Client: An arginine on a target loop stands out at this site, meeting two aspartates and a tyrosine from my 94-residue minibinder. The target is a bacterial DUF4469 domain-containing protein, possibly just one domain of it.

Target sequence: MEKRVKKRYDIDVPAAGGTFSKTFELEKTVVKVHGILFTSDRDDLMFYRGSAKVELNRDELFPENYETKLLMSGLNVSPNERYFNLGGVQPGNFKLKVDYKDTPDTRLQFVPYRISIYLDLETIS

Starting binder: SLPLKIIDQTTVILTTTLKNIILSAQKKTHDIIKQNPKQLSEQQKQQLKRRVETTMKKILKIIDLVAKIDDKIYEKVSKPVKKLEKKLGIHHHN

Consultant: That is the target's Arg58. Two binder helices cover a site that also includes the target's Lys28, Phe94 and both chain ends. Every structure and outcome here is computed, with nothing measured at the bench.

Client: On the binder's first helix, Gln26 hydrogen-bonds to the backbone of target Met1 and Ser125. What does Gln26Asn do?

Consultant: It is expected to reduce affinity. Asn26 only grazes target Met1 and Ile124, and binder Leu23 loses contact with Ile124. The shorter amide probably cannot reach both chain ends. The starting design remains the reference, meaning the best so far.

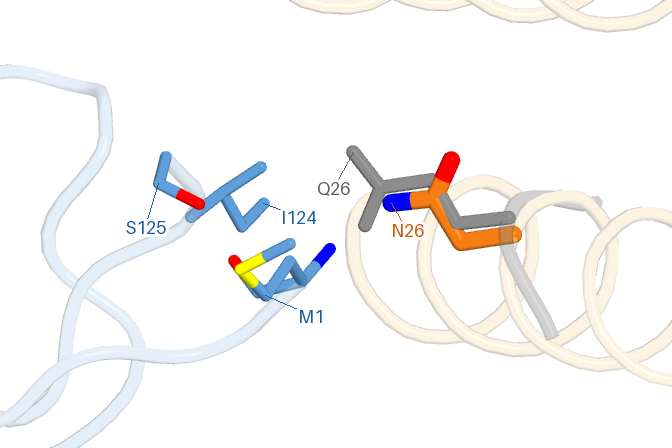
Gln26Asn near target Met1, Ile124 and Ser125, with the old side chain gray, the new one orange and target residues blue. Throughout, dashed lines are the polar contacts of just the one model drawn; the text follows the consensus of the predictions, so the two can differ.

Client: And Gln26Glu, facing those same backbone groups?

Consultant: That is predicted to be severely damaging, and no reliable complex emerges. Glutamate has glutamine's length but lacks its hydrogen-bond donor, and its charge may be repelled by the target's terminal carboxylate.

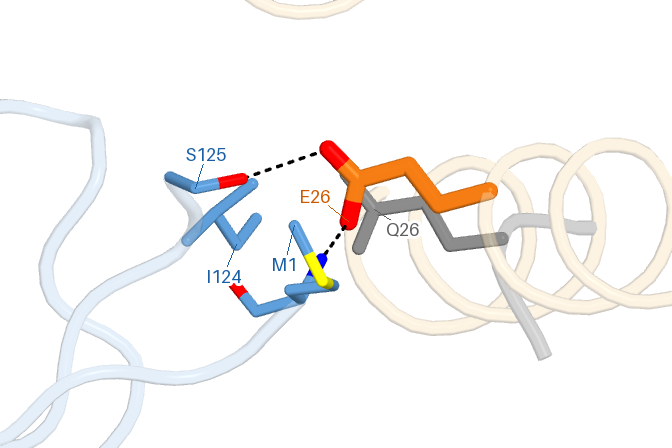
Gln26Glu with target Met1, Ile124 and Ser125.

Client: Tyr74, on the binder's second helix, rests against target Arg58. How does Tyr74Gln fare?

Consultant: It is computed to be highly unfavorable. The binder's placement becomes uncertain, perhaps because glutamine cannot replace the flat aromatic surface that suits arginine's charged group.

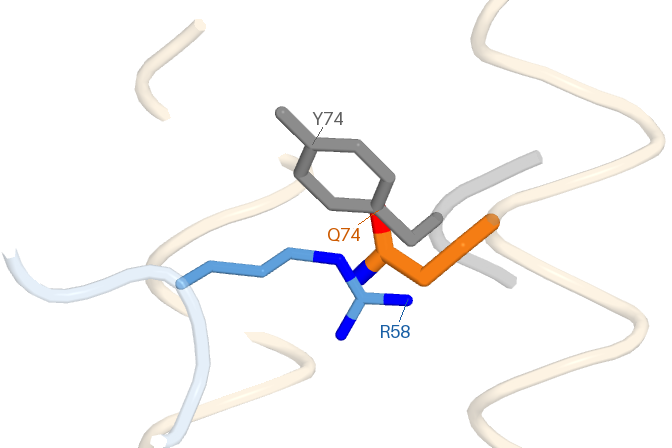
Tyr74Gln beside target Arg58.

Client: What about Val12Thr, where the first-helix valine touches target Gln90?

Consultant: The mutation is predicted to be tolerated, with essentially no change, so the reference keeps valine. Thr12 contacts target Gln90 and Gly92 and hydrogen-bonds to Asn57. That bond may only repay the cost of taking the hydroxyl out of water.

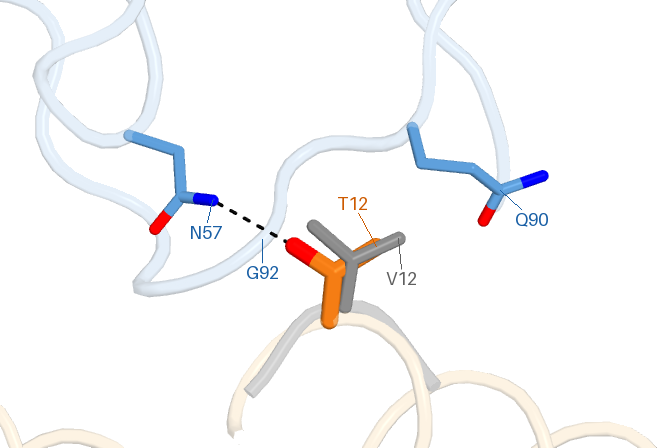
Val12Thr among target Asn57, Gln90 and Gly92.

Client: One turn along, binder Thr15 lies against target Phe94. What happens with Thr15Tyr?

Consultant: It is expected to hurt. Tyr15 still meets Phe94, but binder Asp8 and Thr16 lose their hydrogen bonds to target Asn57 and Gln90, and binder Thr11 leaves target Asn93. The bulky ring probably shifts the helix.

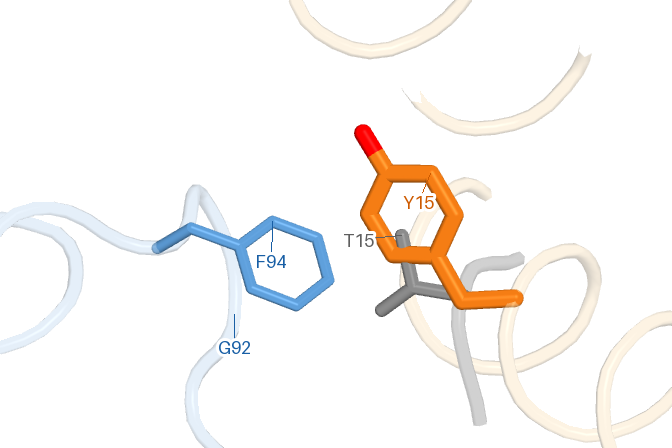
Thr15Tyr near target Gly92 and Phe94.

Client: Binder Asp64, on the second helix, forms a salt bridge with target Lys28 but sits near the target's negative Glu25. What of Asp64Tyr?

Consultant: Affinity is expected to be sharply reduced. There is no dependable arrangement to inspect, but losing the salt bridge and adding bulk plausibly outweigh any relief from repulsion.

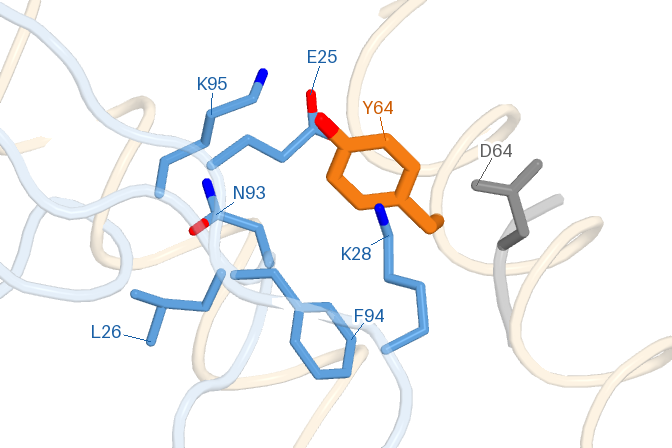
Asp64Tyr laid onto the reference pose, near target Glu25, Lys28 and Phe94.

Client: How about Tyr74Phe, at the binder ring that meets target Arg58?

Consultant: This variant is computed to be unfavorable. Phe74 keeps that contact, but binder Asp70 loses its hydrogen bond to target Asn93, and binder Asp8 comes near the like-charged target Asp59. Since glutamine fares worse still, the ring seems to do part of the job, with the hydroxyl perhaps helping to position it.

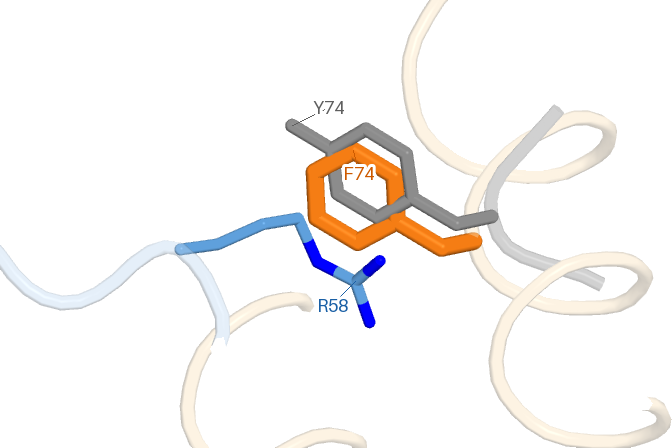
Tyr74Phe beside target Arg58.

Client: And Thr15Lys, replacing the threonine against target Phe94?

Consultant: It is predicted to be very damaging, leaving no trustworthy binding geometry. Together with tyrosine, this suggests little room for a large side chain, and burying a charge may add to the cost.

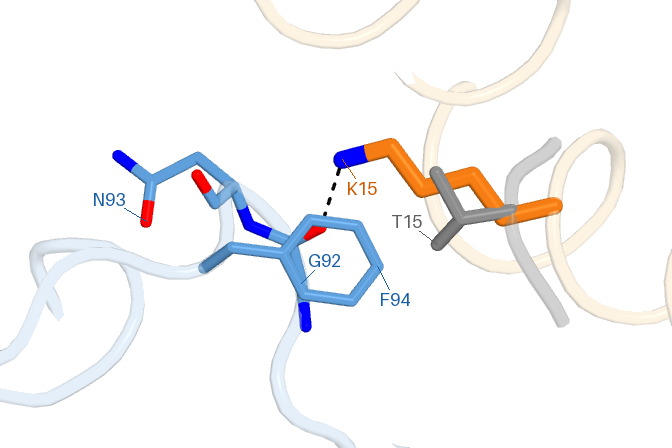
Thr15Lys with target Gly92, Asn93 and Phe94.

Client: Met56, on the binder's second helix, only brushes target Ile124 and Ser125. What does Met56Lys do?

Consultant: It is expected to enhance affinity, and this variant becomes the reference. Lys56 lies against Ile124 and hydrogen-bonds to the Ser125 backbone. Lysine likely suits this spot because it offers a carbon stem to the isoleucine and a positive tip to the target's C-terminus.

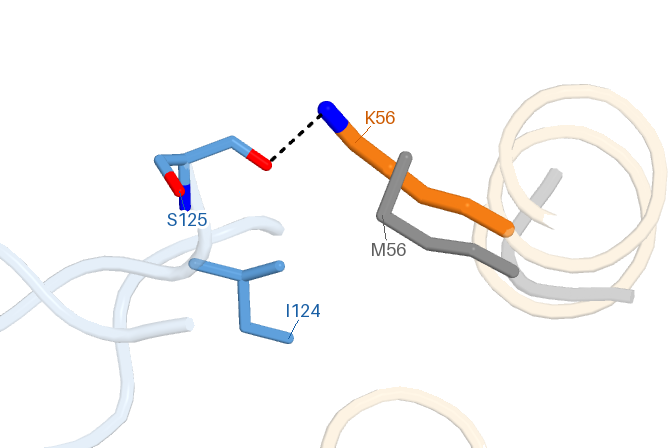
Met56Lys beside target Ile124 and Ser125.

Client: In that reference, binder Gln26 still bonds to both target chain ends. What about Gln26Arg?

Consultant: That is computed to be strongly unfavorable. Arg26 merely skims target Met1, Ile124 and Ser125, although binder Thr11 gains contact with target Gly92. Shorter, acidic and longer basic replacements all fall behind, which suggests a need for a neutral amide of glutamine's reach.

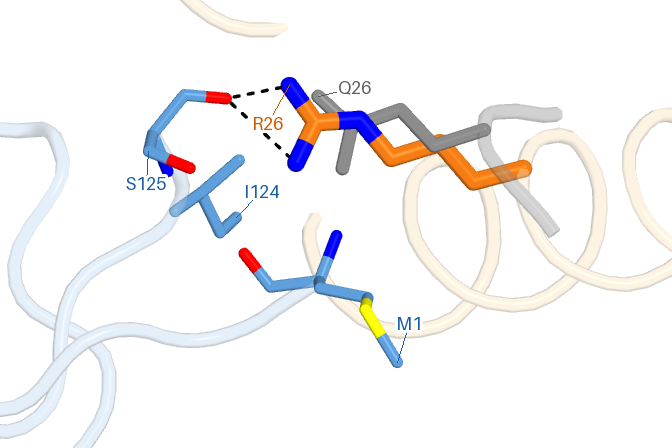
Gln26Arg near target Met1, Ile124 and Ser125.

Client: Binder Asp8, on the first helix, makes a salt bridge with target Arg58, close to target Asp59. How does Asp8Asn compare?

Consultant: It is predicted to be advantageous and joins Lys56 in the reference. Asn8 hydrogen-bonds to target Asn57, Arg58 and Asp59. Target Gly92 also gains a contact with binder Thr11 and a backbone hydrogen bond from binder Thr15. Trading the salt bridge away probably pays because the amide turns a repelling neighbor into a partner.

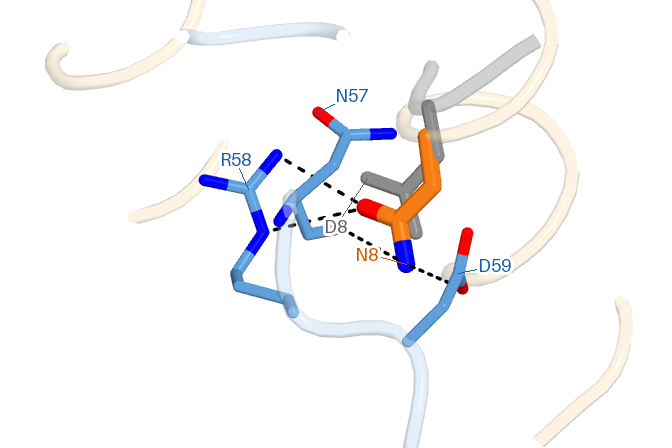
Asp8Asn with target Asn57, Arg58 and Asp59.

Client: Lys19, on the binder's first helix, touches target Val30, Val31, Phe94 and Ile124 and bonds to the Val30 backbone. What follows from Lys19Ser?

Consultant: It is expected to hurt badly, and the binder finds no convincing placement. Serine is presumably too short to cover that hydrophobic patch or reach the backbone, a loss this reference seems unable to absorb.

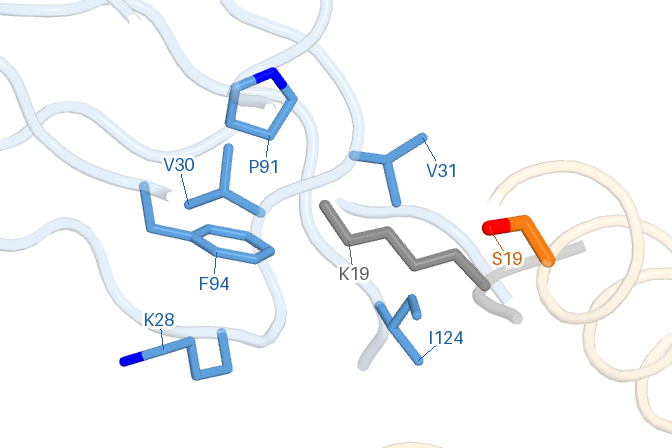
Lys19Ser laid onto the reference pose, near target Val30, Val31, Phe94 and Ile124.

Client: Consider Asn8Tyr/Thr11Lys/Gln26Ile. The original residues engage, respectively, the target's Asn57 to Asp59, its Gly92 and Asn93, and its chain ends.

Consultant: The combination is predicted to be heavily damaging. No credible complex results. Removing two hydrogen-bonding amides is a plausible cause, but the blame cannot be assigned to any one mutation.

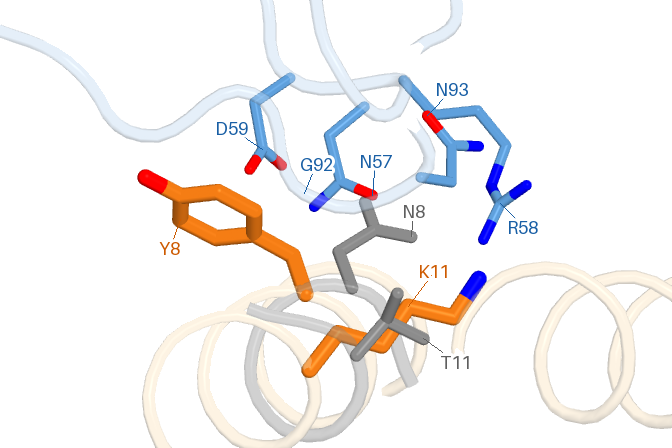
Asn8Tyr/Thr11Lys laid onto the reference pose, with target Asn57, Arg58, Asp59, Gly92 and Asn93.

Client: What about Thr16Asn/Asp64Gly/Asp71Leu? Thr16 hydrogen-bonds to target Gln90, while the second-helix aspartates pair with target Lys28 and Lys95.

Consultant: Together they are expected to reduce affinity greatly. The binding mode is left unresolved. Both partners for those lysines disappear, and glycine may loosen the helix, though the individual effects cannot be separated.

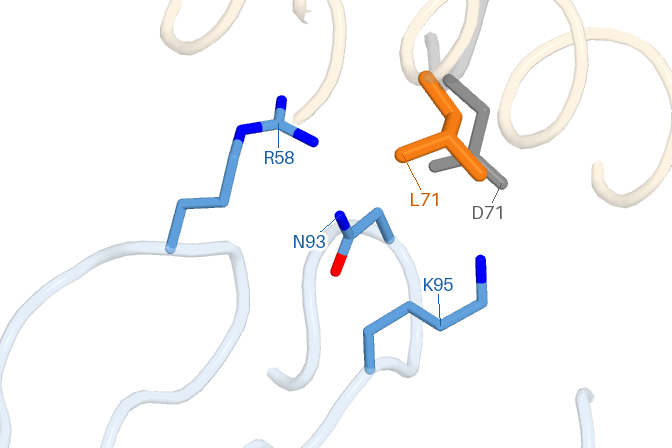
Asp71Leu laid onto the reference pose, near target Arg58, Asn93 and Lys95.

Client: Leu60, on the binder's second helix, nestles against target Lys28 and Thr29. And Leu60Gln?

Consultant: The change is computed to be very unfavorable, with no reliable docked structure. Leucine probably covers the nonpolar parts of those residues, a role that a polar amide fills poorly.

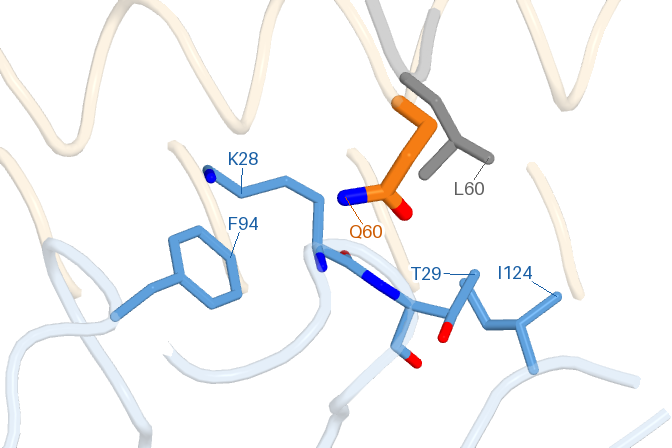
Leu60Gln laid onto the reference pose, with target Lys28, Thr29, Phe94 and Ile124.

Client: Take Lys19Ser/Ile32Lys/Asp70Ser. Lys19 covers the patch around target Val30, Ile32 has no consistent target contact, and Asp70 pairs with target Arg58 and bonds to target Asn93.

Consultant: This variant is expected to help, and all three mutations enter the reference. Ser19 hardly reaches the patch, Lys32 has no lasting target partner, and Ser70 hydrogen-bonds to Arg58. Binder Asp71 gains a salt bridge to Arg58, and binder Val12 and Ala67 pick up target Gly92 and Asn93, respectively. Hydrogen bonds from binder Asn8 to the target's Asn57 backbone and from binder Thr16 to target Gln90 are lost.

Lys19Ser alone is predicted to be very damaging in the same background, so one or both companions apparently compensate. Rearrangement around Arg58 might contribute, but the contacts do not fully explain the reversal.

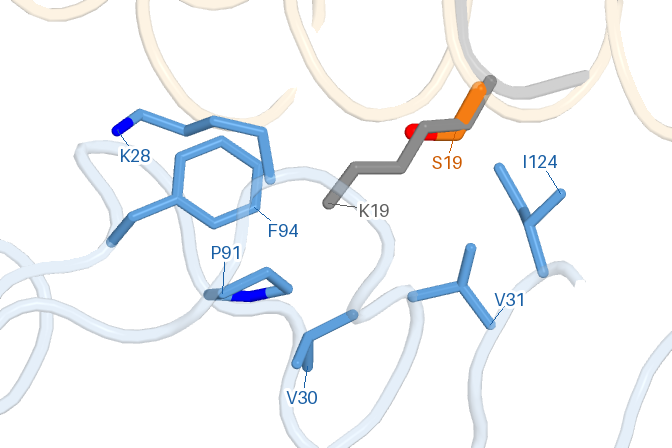
Lys19Ser near target Val30, Val31, Phe94 and Ile124.

Client: Binder Lys56 touches target Ile124 and bonds to the Ser125 backbone. What does Lys56Ile do?

Consultant: It is predicted to be tolerated, with about the same result, so the reference keeps lysine. Ile56 makes no persistent target contact. The contacts do not explain why this costs so little, and it cautions against crediting lysine's advantage over methionine to its hydrogen bond. Replacing methionine may itself matter, or the changed background may.

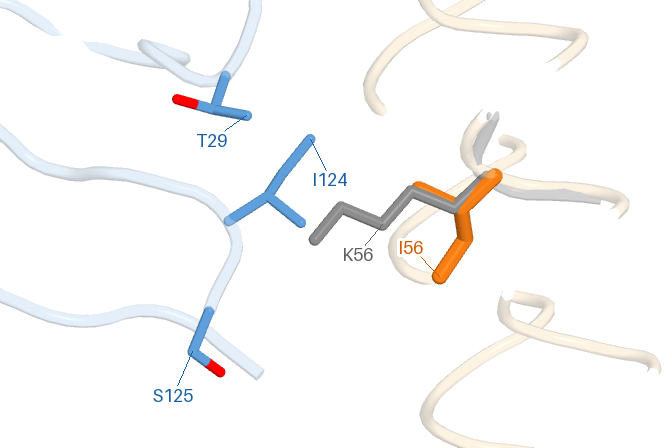
Lys56Ile with target Thr29, Ile124 and Ser125.

Client: Which design comes out best overall?

Consultant: The one carrying Asp8Asn/Lys19Ser/Ile32Lys/Met56Lys/Asp70Ser. It is computed to be far more favorable than the start, and its interface is predicted with confidence.

Final binder: SLPLKIINQTTVILTTTLSNIILSAQKKTHDKIKQNPKQLSEQQKQQLKRRVETTKKKILKIIDLVAKISDKIYEKVSKPVKKLEKKLGIHHHN

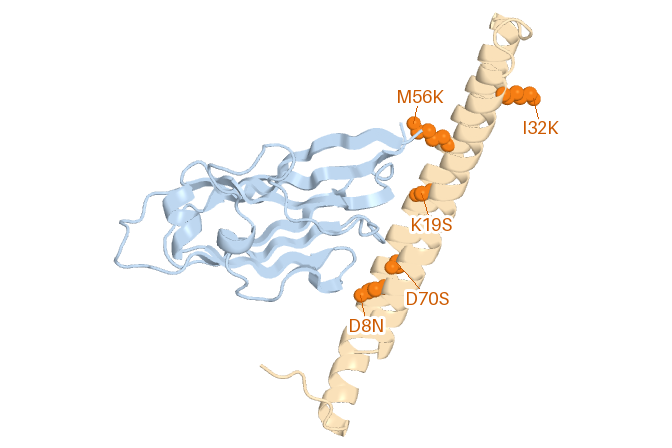
The whole final complex, with the target pale blue, the binder pale orange and side chains that differ from the start as orange spheres.

Client: So what does this target want from a binder?

Consultant: Around target Arg58, the predictions favor a neutral amide at binder position 8 and tyrosine at 74, accompanied in the best design by Ser70 and by Asp71, which bridges target Arg58 and Lys95. Beside target Phe94, they favor a compact threonine at binder position 15. Target Lys28 is best met by the binder's hydrophobic Leu60 and acidic Asp64, and the target's chain ends by binder Gln26. There is more freedom at binder position 12, which accepts valine or threonine, and at 56, which accepts lysine or isoleucine.

On the binder, the predictions argue against large residues at 15, changes of length or charge at 26, a polar amide at 60, an aromatic ring at 64, and removing the ring or hydroxyl at 74. They favor serine at 19 only as part of Lys19Ser/Ile32Lys/Asp70Ser, so those mutations are best carried together.